The target is glutamyl-tRNA synthetase from Bacillales, possibly a single domain of it: MNFGAEIVEMSDLFFRAEVNYDEEAKEVLAGEQVPEVLNAFLAEIDKLEEFRADGIKAAVKAIQKGTGHKGQKLFMPIRAAATGQTHGPDLMLAMELIGREKVMERVQKLLG

The starting nanobody, numbered sequentially like the target: QVQLQESGGGLVEAGGSLRLSCLGSGLVSSILIYGWFRQAPGKEREFVASIIVSSGKTNYADSVKGRFTISRDNAKNTVYLQMSSLKPEDTAVYYCAGKSRDVDPVWGQGTQVTVSS

Predicted starting complex, target first:
């Protein structure tokens, strides 16, 4: 599978002003661990010097170490919060393209 | 910092062809993905086609596959939308957009395409 091909196939995602949550994303976001994961995610990405895919990946690994959540219970809430979907291109590159400010705004709105 | 200007719209008969141009000016080197979108009266703006600057890879909405081609001329900082086999349903204002890292997309002003039956 070509990494770049996934980005281009879903490029409409990067031109949206607002995030729309599909039904699967809403179910993911209702998980008990989600507030802990998203609060940790906000804290880690706020600390990043640059909002690049590698740095974001390291931030997510730090959340795994700090909270013990891993796999889909860790990654899927972040994907759902940032993109409104449970499938899509490489999550870290997608967030880099969306941008730190917009990703943080979307996550903050979910945490209320 | 970046401005996009569409051109090439007009009135064309069904079955005809038209080429739209999108000229970029300003900090165009920051644009990673160009897209064409369209909005018909009373409808939401919809995706038409996109191209990744670095690889040249393209994507198309199902409704235009096989009929429309997006391309880019690096030397002219221009993105094209070649439209063929046009249908009345293709009537819309066509917008060019550019996405850079970490900022909102830039949009052109739009160019009207009208396909008569």
């Amino acid at each position: 599978m070509n990494f770049g091909a996934e980005i281009v196939e879903m490029s409409d995602l990067f031109f949206r002003a607002e995030v729309n949550y599909d039904e699967e994303a809403k179910e993911v976001l209702a998980g008990e661990q989600v507030p802990e994961v998203l609060n940790a995610f906000l804290a880690e990405i706020d600390k990043l010097e640059e909002f690049r895919a590698d740095g974001i990946k390291a931030a997510v690994k730090a959340i795994q170490k700090g909270t013990g959540h891993k796999g889909q219970k860790l990654f899927m809430p972040i994907r759902a919060a940032a993109t409104g979907q449970t499938h899509g291109p490489d999550l870290m590159l997608a967030m880099e393209l969306i941008g730190r400010e917009k990703v943080m705004e979307r996550v903050q709105k979910l945490l209320g | 910092q970046v401005q996009l200007q569409e051109s090439g719209g007009g009135l064309v008969e069904a079955g005809g062809s038209l080429r739209l141009s999108c000229l970029g000016s300003g900090l165009v080197s920051s644009i990673l993905i160009y897209g064409w979108f369209r909005q018909a009266p009373g409808k939401e703006r919809e995706f038409v086609a996109s191209i990744i600057v670095s690889s040249g890879k393209t994507n198309y909405a199902d409704s235009v596959k096989g009929r429309f081609t997006i391309s880019r001329d690096n030397a002219k900082n221009t993105v094209y939308l070649q439209m063929s086999s046009l249908k009345p349903e293709d009537t819309a204002v066509y917008y060019c957009a550019g996405k850079s890292r970490d900022v909102d997309p830039v949009w052109g002003q739009g160019t009207q395409v009208t396909v008569s039956s």

All structures and binding outcomes here are computed predictions, and none has been measured.

## Design 1

L32A in CDR1, with S54R and S55L in CDR2, is predicted to strengthen binding. Neither serine had a steady contact, whereas R54 forms a salt bridge with target E96, despite lying near the like-charged target R52, and L55 rests against target L93. Position 32 only grazes target L97 either way. The new CDR2 contacts plausibly help, though the pose also shifts. This design becomes the baseline.

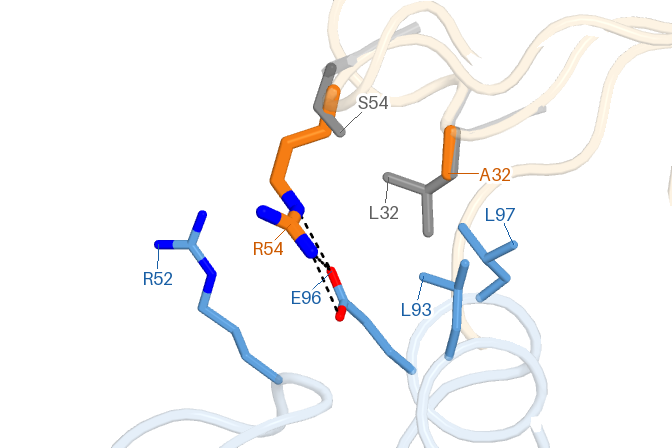
S54R and L32A near target R52, L93, E96 and L97, with the old binder overlaid on the new pose (old side chains gray, new orange, target blue). In every panel, a dashed line is a polar contact in that particular model; the description keeps to bonds found in a majority of the models.

## Design 2

Y34F in CDR1 plus D102L in CDR3 is predicted to be harmful. Binder D102 hydrogen-bonds to the backbone of target I98, R100, E101 and K102, and leucine keeps none of these bonds. Position 34 remains marginal to target F15, so the lost bonds are the likelier cause.

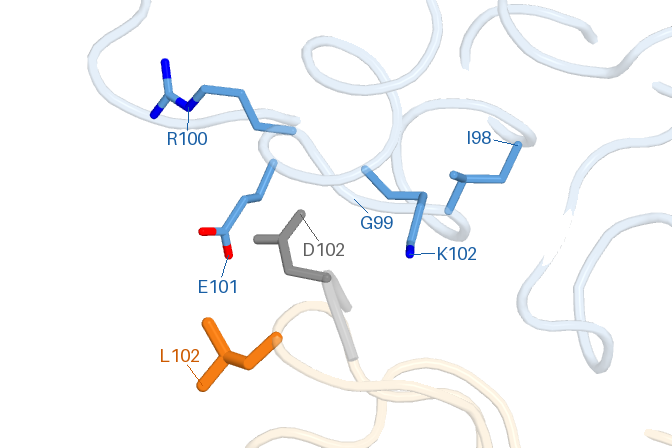
D102L beside target I98 through K102.

## Design 3

Together, A32I and L55E are expected to reduce affinity. I32 gains contact with target L97, but E55 trades the hydrophobic contact with target L93 for a hydrogen bond to the target's G4 backbone. The pose shifts and binder R54 loses its salt bridge, which may outweigh the gains.

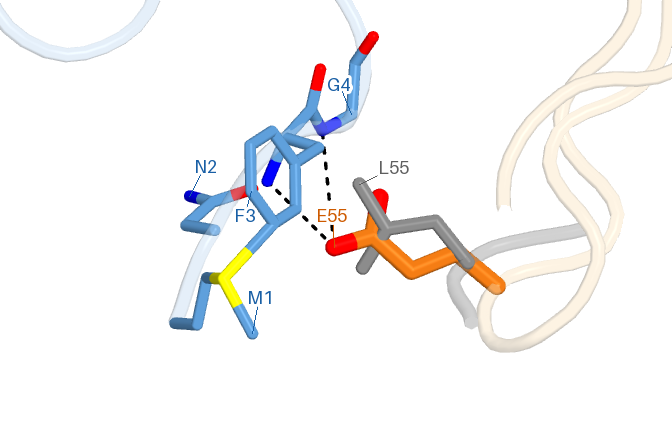
L55E and target M1 through G4, with the old binder overlaid on the new pose.

## Design 4

The CDR3 substitutions A97Y and K99V are predicted to destabilize the complex severely. In the baseline, both binder residues lie against target F15, and K99 also meets target F14 and hydrogen-bonds to the I98 backbone. No reliable pose emerges, perhaps because tyrosine crowds F15 or valine lacks lysine's reach.

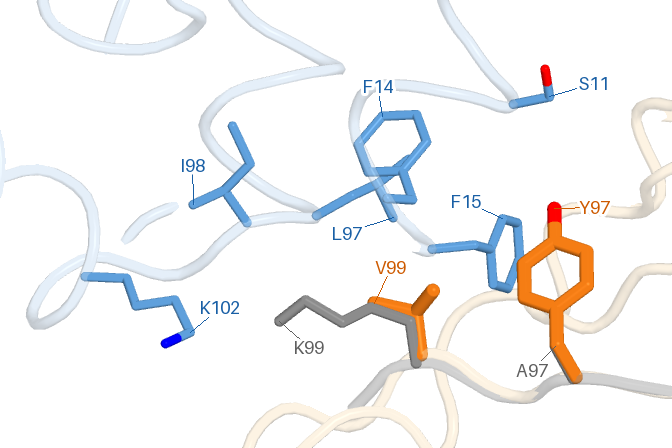
K99V and A97Y on the baseline pose, near target F14, F15 and I98.

## Design 5

G35D in CDR1 with R101K in CDR3 is predicted to weaken binding greatly. Binder G35 sits at the edge of target F15, and binder R101 lies along target L97 and G99. The variant cannot be placed with confidence. Lysine preserves the charge, so a carboxylate beside an aromatic ring seems the greater liability.

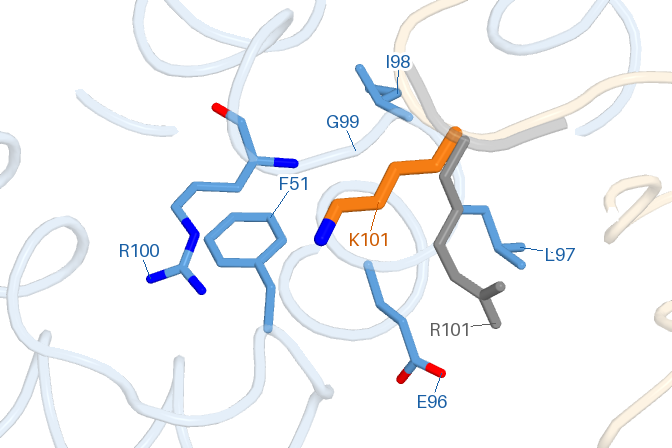
R101K on the baseline pose, near target E96, L97 and G99.

## Design 6

Pairing I33V with G35D, both in CDR1, is predicted to be very harmful. Binder I33 normally covers target F14 and F15, and the variant has no dependable pose. A second failure with aspartate suggests that this hydrophobic patch disfavors charge, although shortening I33 may contribute.

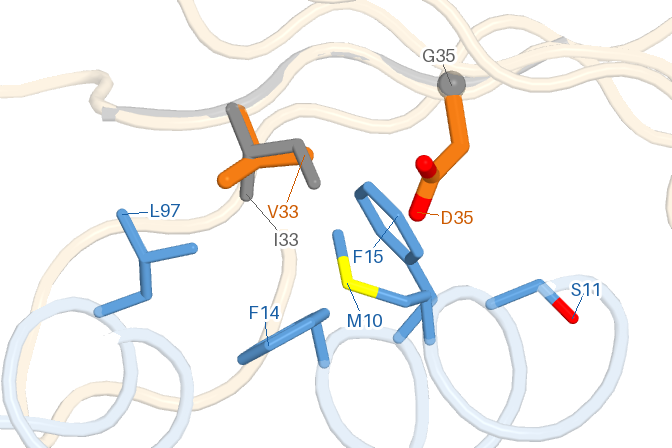
I33V and G35D on the baseline pose, near target F14 and F15.

## Design 7

Combining I33W, A97I and D102Y is expected to reduce affinity sharply. Two larger side chains go where the binder already meets target F15, while tyrosine removes the carboxylate facing the target's R100–K102 backbone. Crowding or lost hydrogen bonds could be responsible, but the pose is too uncertain to tell.

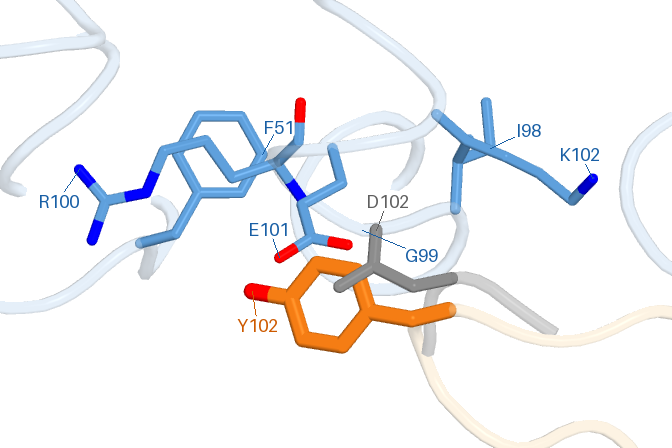
D102Y on the baseline pose, beside target I98 through K102.

## Design 8

With K99F and R101H in CDR3, binding is predicted to weaken greatly. Rings replace two long, flexible side chains that fit against target F14, F15, L97 and G99, and no convincing pose results. Phenylalanine also lacks an amine to offer the target backbone.

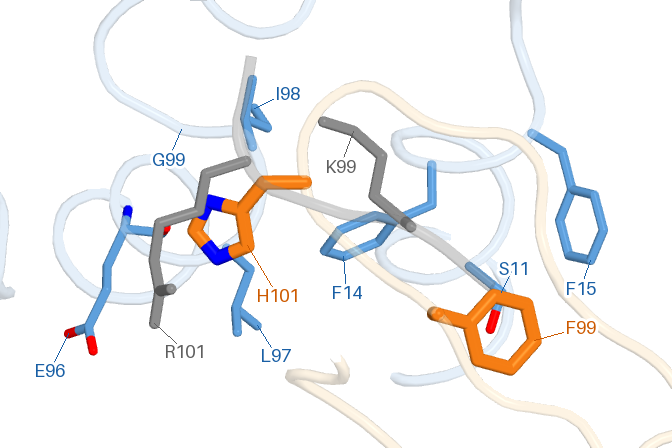
R101H and K99F near target F14, F15 and L97 through G99.

## Design 9

R101I and P105Y, also in CDR3, are predicted to destabilize the complex strongly. Binder R101 contacts target L97 and G99, and P105 nestles against target F15 and R16. Losing proline's compact ring may disturb the loop, though without a trustworthy pose this is conjecture.

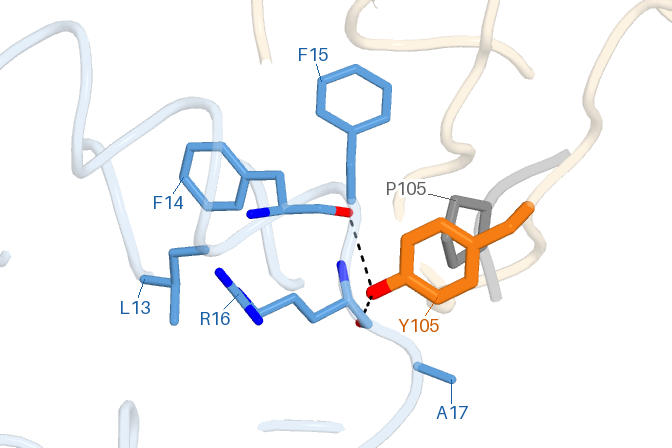
P105Y beside target L13 through A17.

## Design 10

A large loss of affinity is expected from A97F with D104Y in CDR3. Tyrosine gives up binder D104's salt bridge to target K102, and the pose becomes uncertain. Every enlargement of binder A97 so far has accompanied such a result, hinting at little room beside target F15.

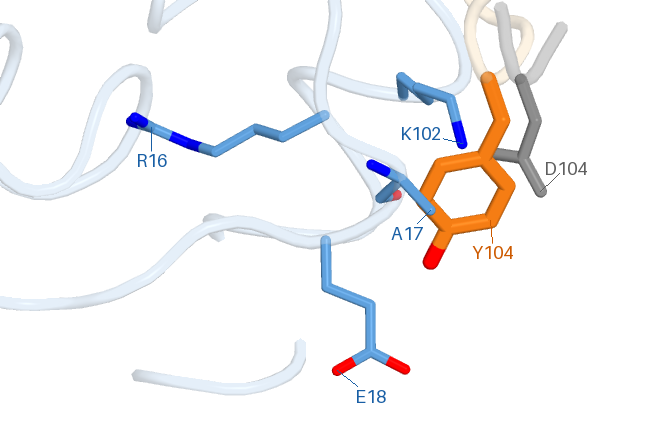
D104Y on the baseline pose, near target A17 and K102.

## Design 11

The CDR3 pair D102S and P105L is predicted to be very harmful. L105 retains proline's contacts with target F15 and R16, but S102 merely brushes target E101. The lost backbone hydrogen bonds again look important, and a small polar side chain does not restore them.

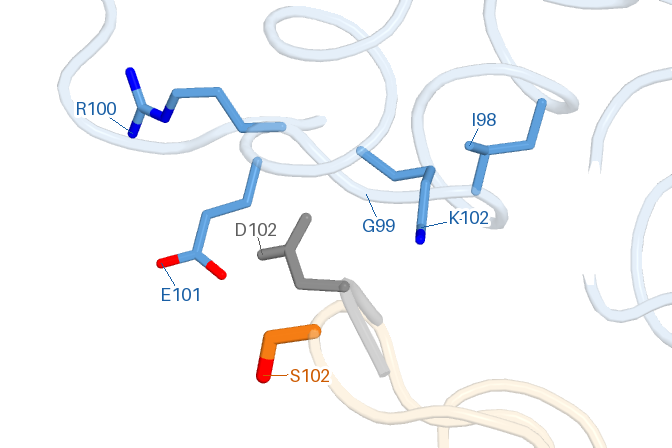
D102S beside target I98 through K102.

## Design 12

A32L and I33A in CDR1 are predicted to weaken binding considerably. L32 gains contact with target L97, while A33 still reaches target F14 but no longer F15. The starting design also has L32, so reduced coverage of the phenylalanines is the likelier explanation.

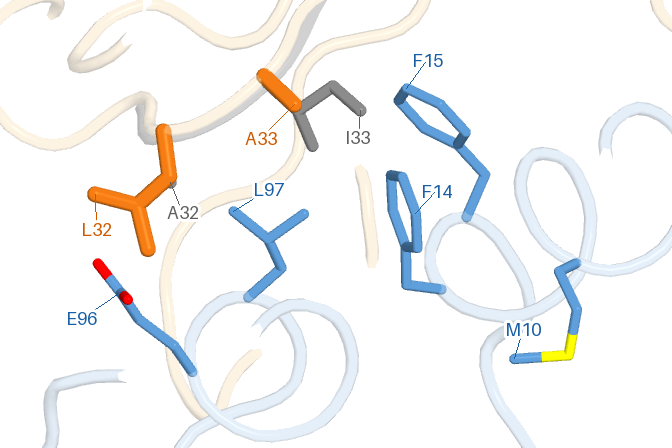
I33A and A32L near target F14, F15 and L97.

## Design 13

S100I with D104Y in CDR3 is predicted to be harmless, leaving binding about the same. Position 100 loses its slight contact with target L97, and Y104 stays against target A17 without the salt bridge to K102. That bridge appears dispensable, which points toward A97F in design 10. The baseline is unchanged.

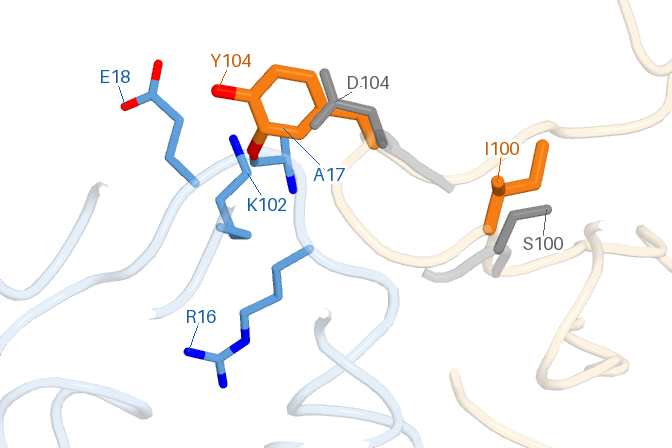
D104Y and S100I, with target R16, A17, E18 and K102.

## Design 14

In CDR2, I52A plus K57M is expected to reduce affinity steeply. Binder I52 spans target L93 and L97, whereas K57 has no consistent partner. No credible pose is found, probably because alanine is too short to cover the two leucines.

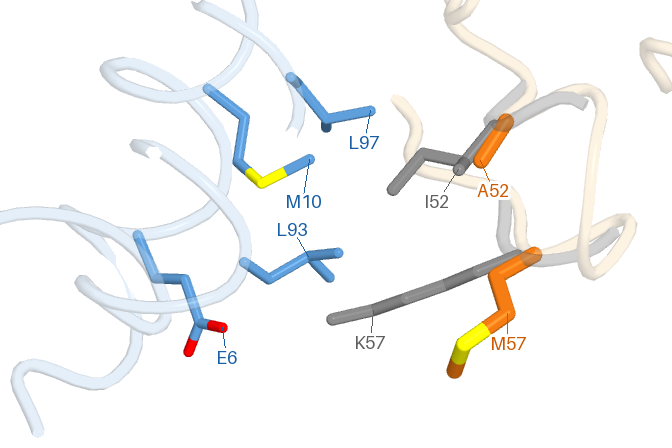
I52A and K57M on the baseline pose, near target L93 and L97.

## Design 15

R54F in CDR2 and P105K in CDR3 are predicted to destabilize the complex badly. Phenylalanine cannot keep the salt bridge to target E96, and lysine puts a positive charge near target F15 and R16. The pose is unresolved, and either change could be responsible.

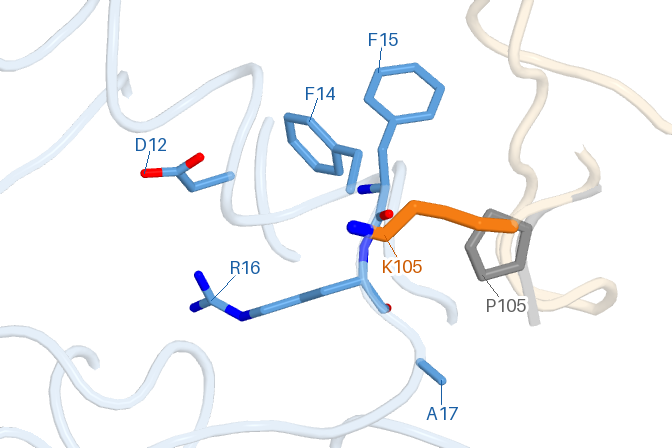
P105K on the baseline pose, near target F14, F15 and R16.

## Design 16

G35W in CDR1 with V103S in CDR3 is predicted to be helpful. Where glycine hardly reached target F15, tryptophan engages both F14 and F15, and binder I33 trades those contacts for target L97. Position 103 stays peripheral to target K102, so aromatic packing probably supplies the gain. Evidently there is room at 35, suggesting that aspartate's problem was its charge. This is the new baseline.

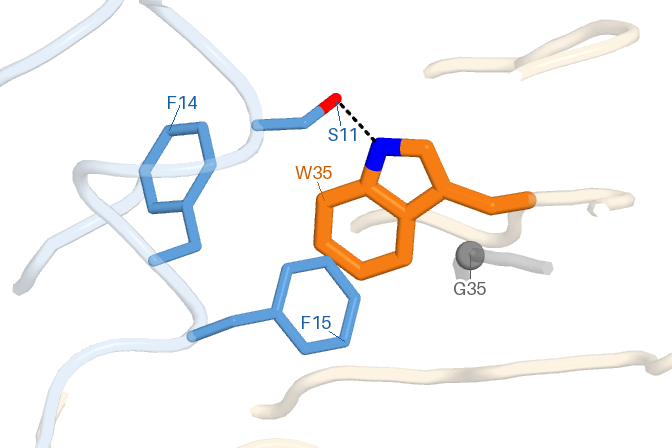
G35W beside target S11, F14 and F15.

## Design 17

L55D in CDR2 and S103T in CDR3 are predicted to weaken binding drastically. Binder S103 scarcely meets the target, but L55 covers target L93, and the variant has no well-defined pose. As in design 3, an acid seems a poor partner for that leucine.

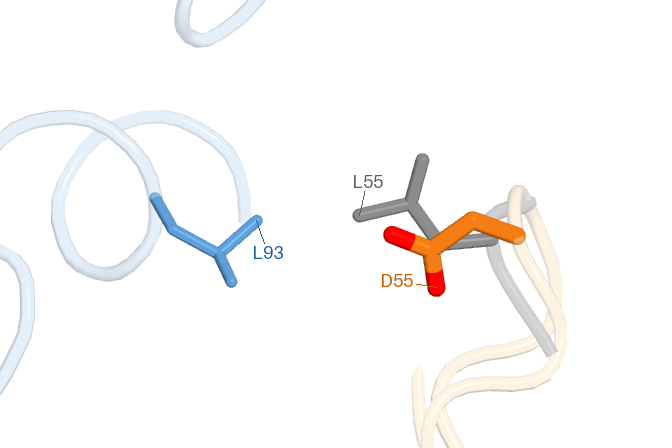
L55D on the baseline pose, beside target L93.

## Design 18

Making W35G and R54A together is expected to reduce affinity greatly. Glycine surrenders the packing against target F14 and F15, and alanine loses the salt bridge to target E96. The pose shifts, taking binder I52 and L55 off target L93. Binder I33 returns to the phenylalanines, apparently without compensating.

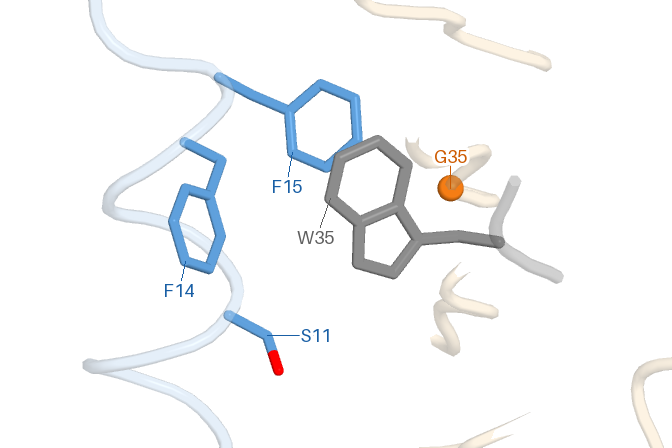
W35G beside target S11, F14 and F15.

## Design 19

K57R in CDR2 with R101V in CDR3 is predicted to stabilize the complex. Binder K57 only skimmed target L93, whereas R57 forms a salt bridge with target E9, which binder N59 now hydrogen-bonds as well. V101 exchanges the salt bridge that arginine makes with target E96 in the baseline for contact with target L97 and G99. Either substitution may help, and both are carried forward.

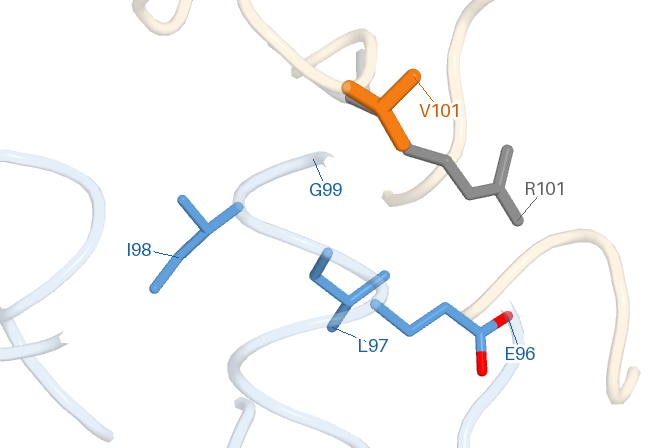
R101V beside target E96 through G99.

## What the target wants

Design 19 is the best overall, with a confidently modelled interface and much stronger predicted binding than the start. It carries L32A, G35W, S54R, S55L, K57R, R101V and V103S.

Final sequence: QVQLQESGGGLVEAGGSLRLSCLGSGLVSSIAIYWWFRQAPGKEREFVASIIVRLGRTNYADSVKGRFTISRDNAKNTVYLQMSSLKPEDTAVYYCAGKSVDSDPVWGQGTQVTVSS

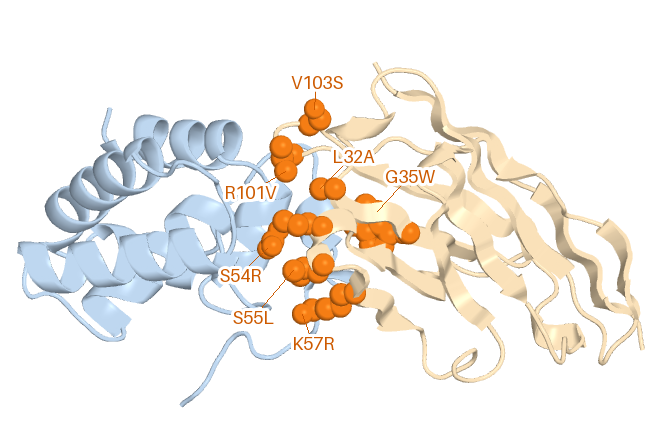
The final complex, with the target pale blue, the binder pale orange and side chains that differ from the start as orange spheres.

Because substitutions always came in groups, single-position preferences are inferences. The predictions favor hydrophobic cover for target F14 and F15, from tryptophan at binder position 35 supported by P105 and framework F37 and W107. Target L93 and L97 suit aliphatic side chains, supplied by binder I33, I52, L55 and V101.

Around these patches, the predictions favor arginines at binder 54 and 57, facing target E96 and E9. They also favor keeping binder K99, which hydrogen-bonds to the backbone of target L97 and I98, and D102, which does so along target R100–K102. The salt bridge from binder D104 appears optional.

The changes to avoid are acids at binder 35 or 55, bulk at 97, shorter side chains at 33 or 52, and replacement of K99, D102 or P105, since every design containing one is predicted to bind more weakly than its baseline.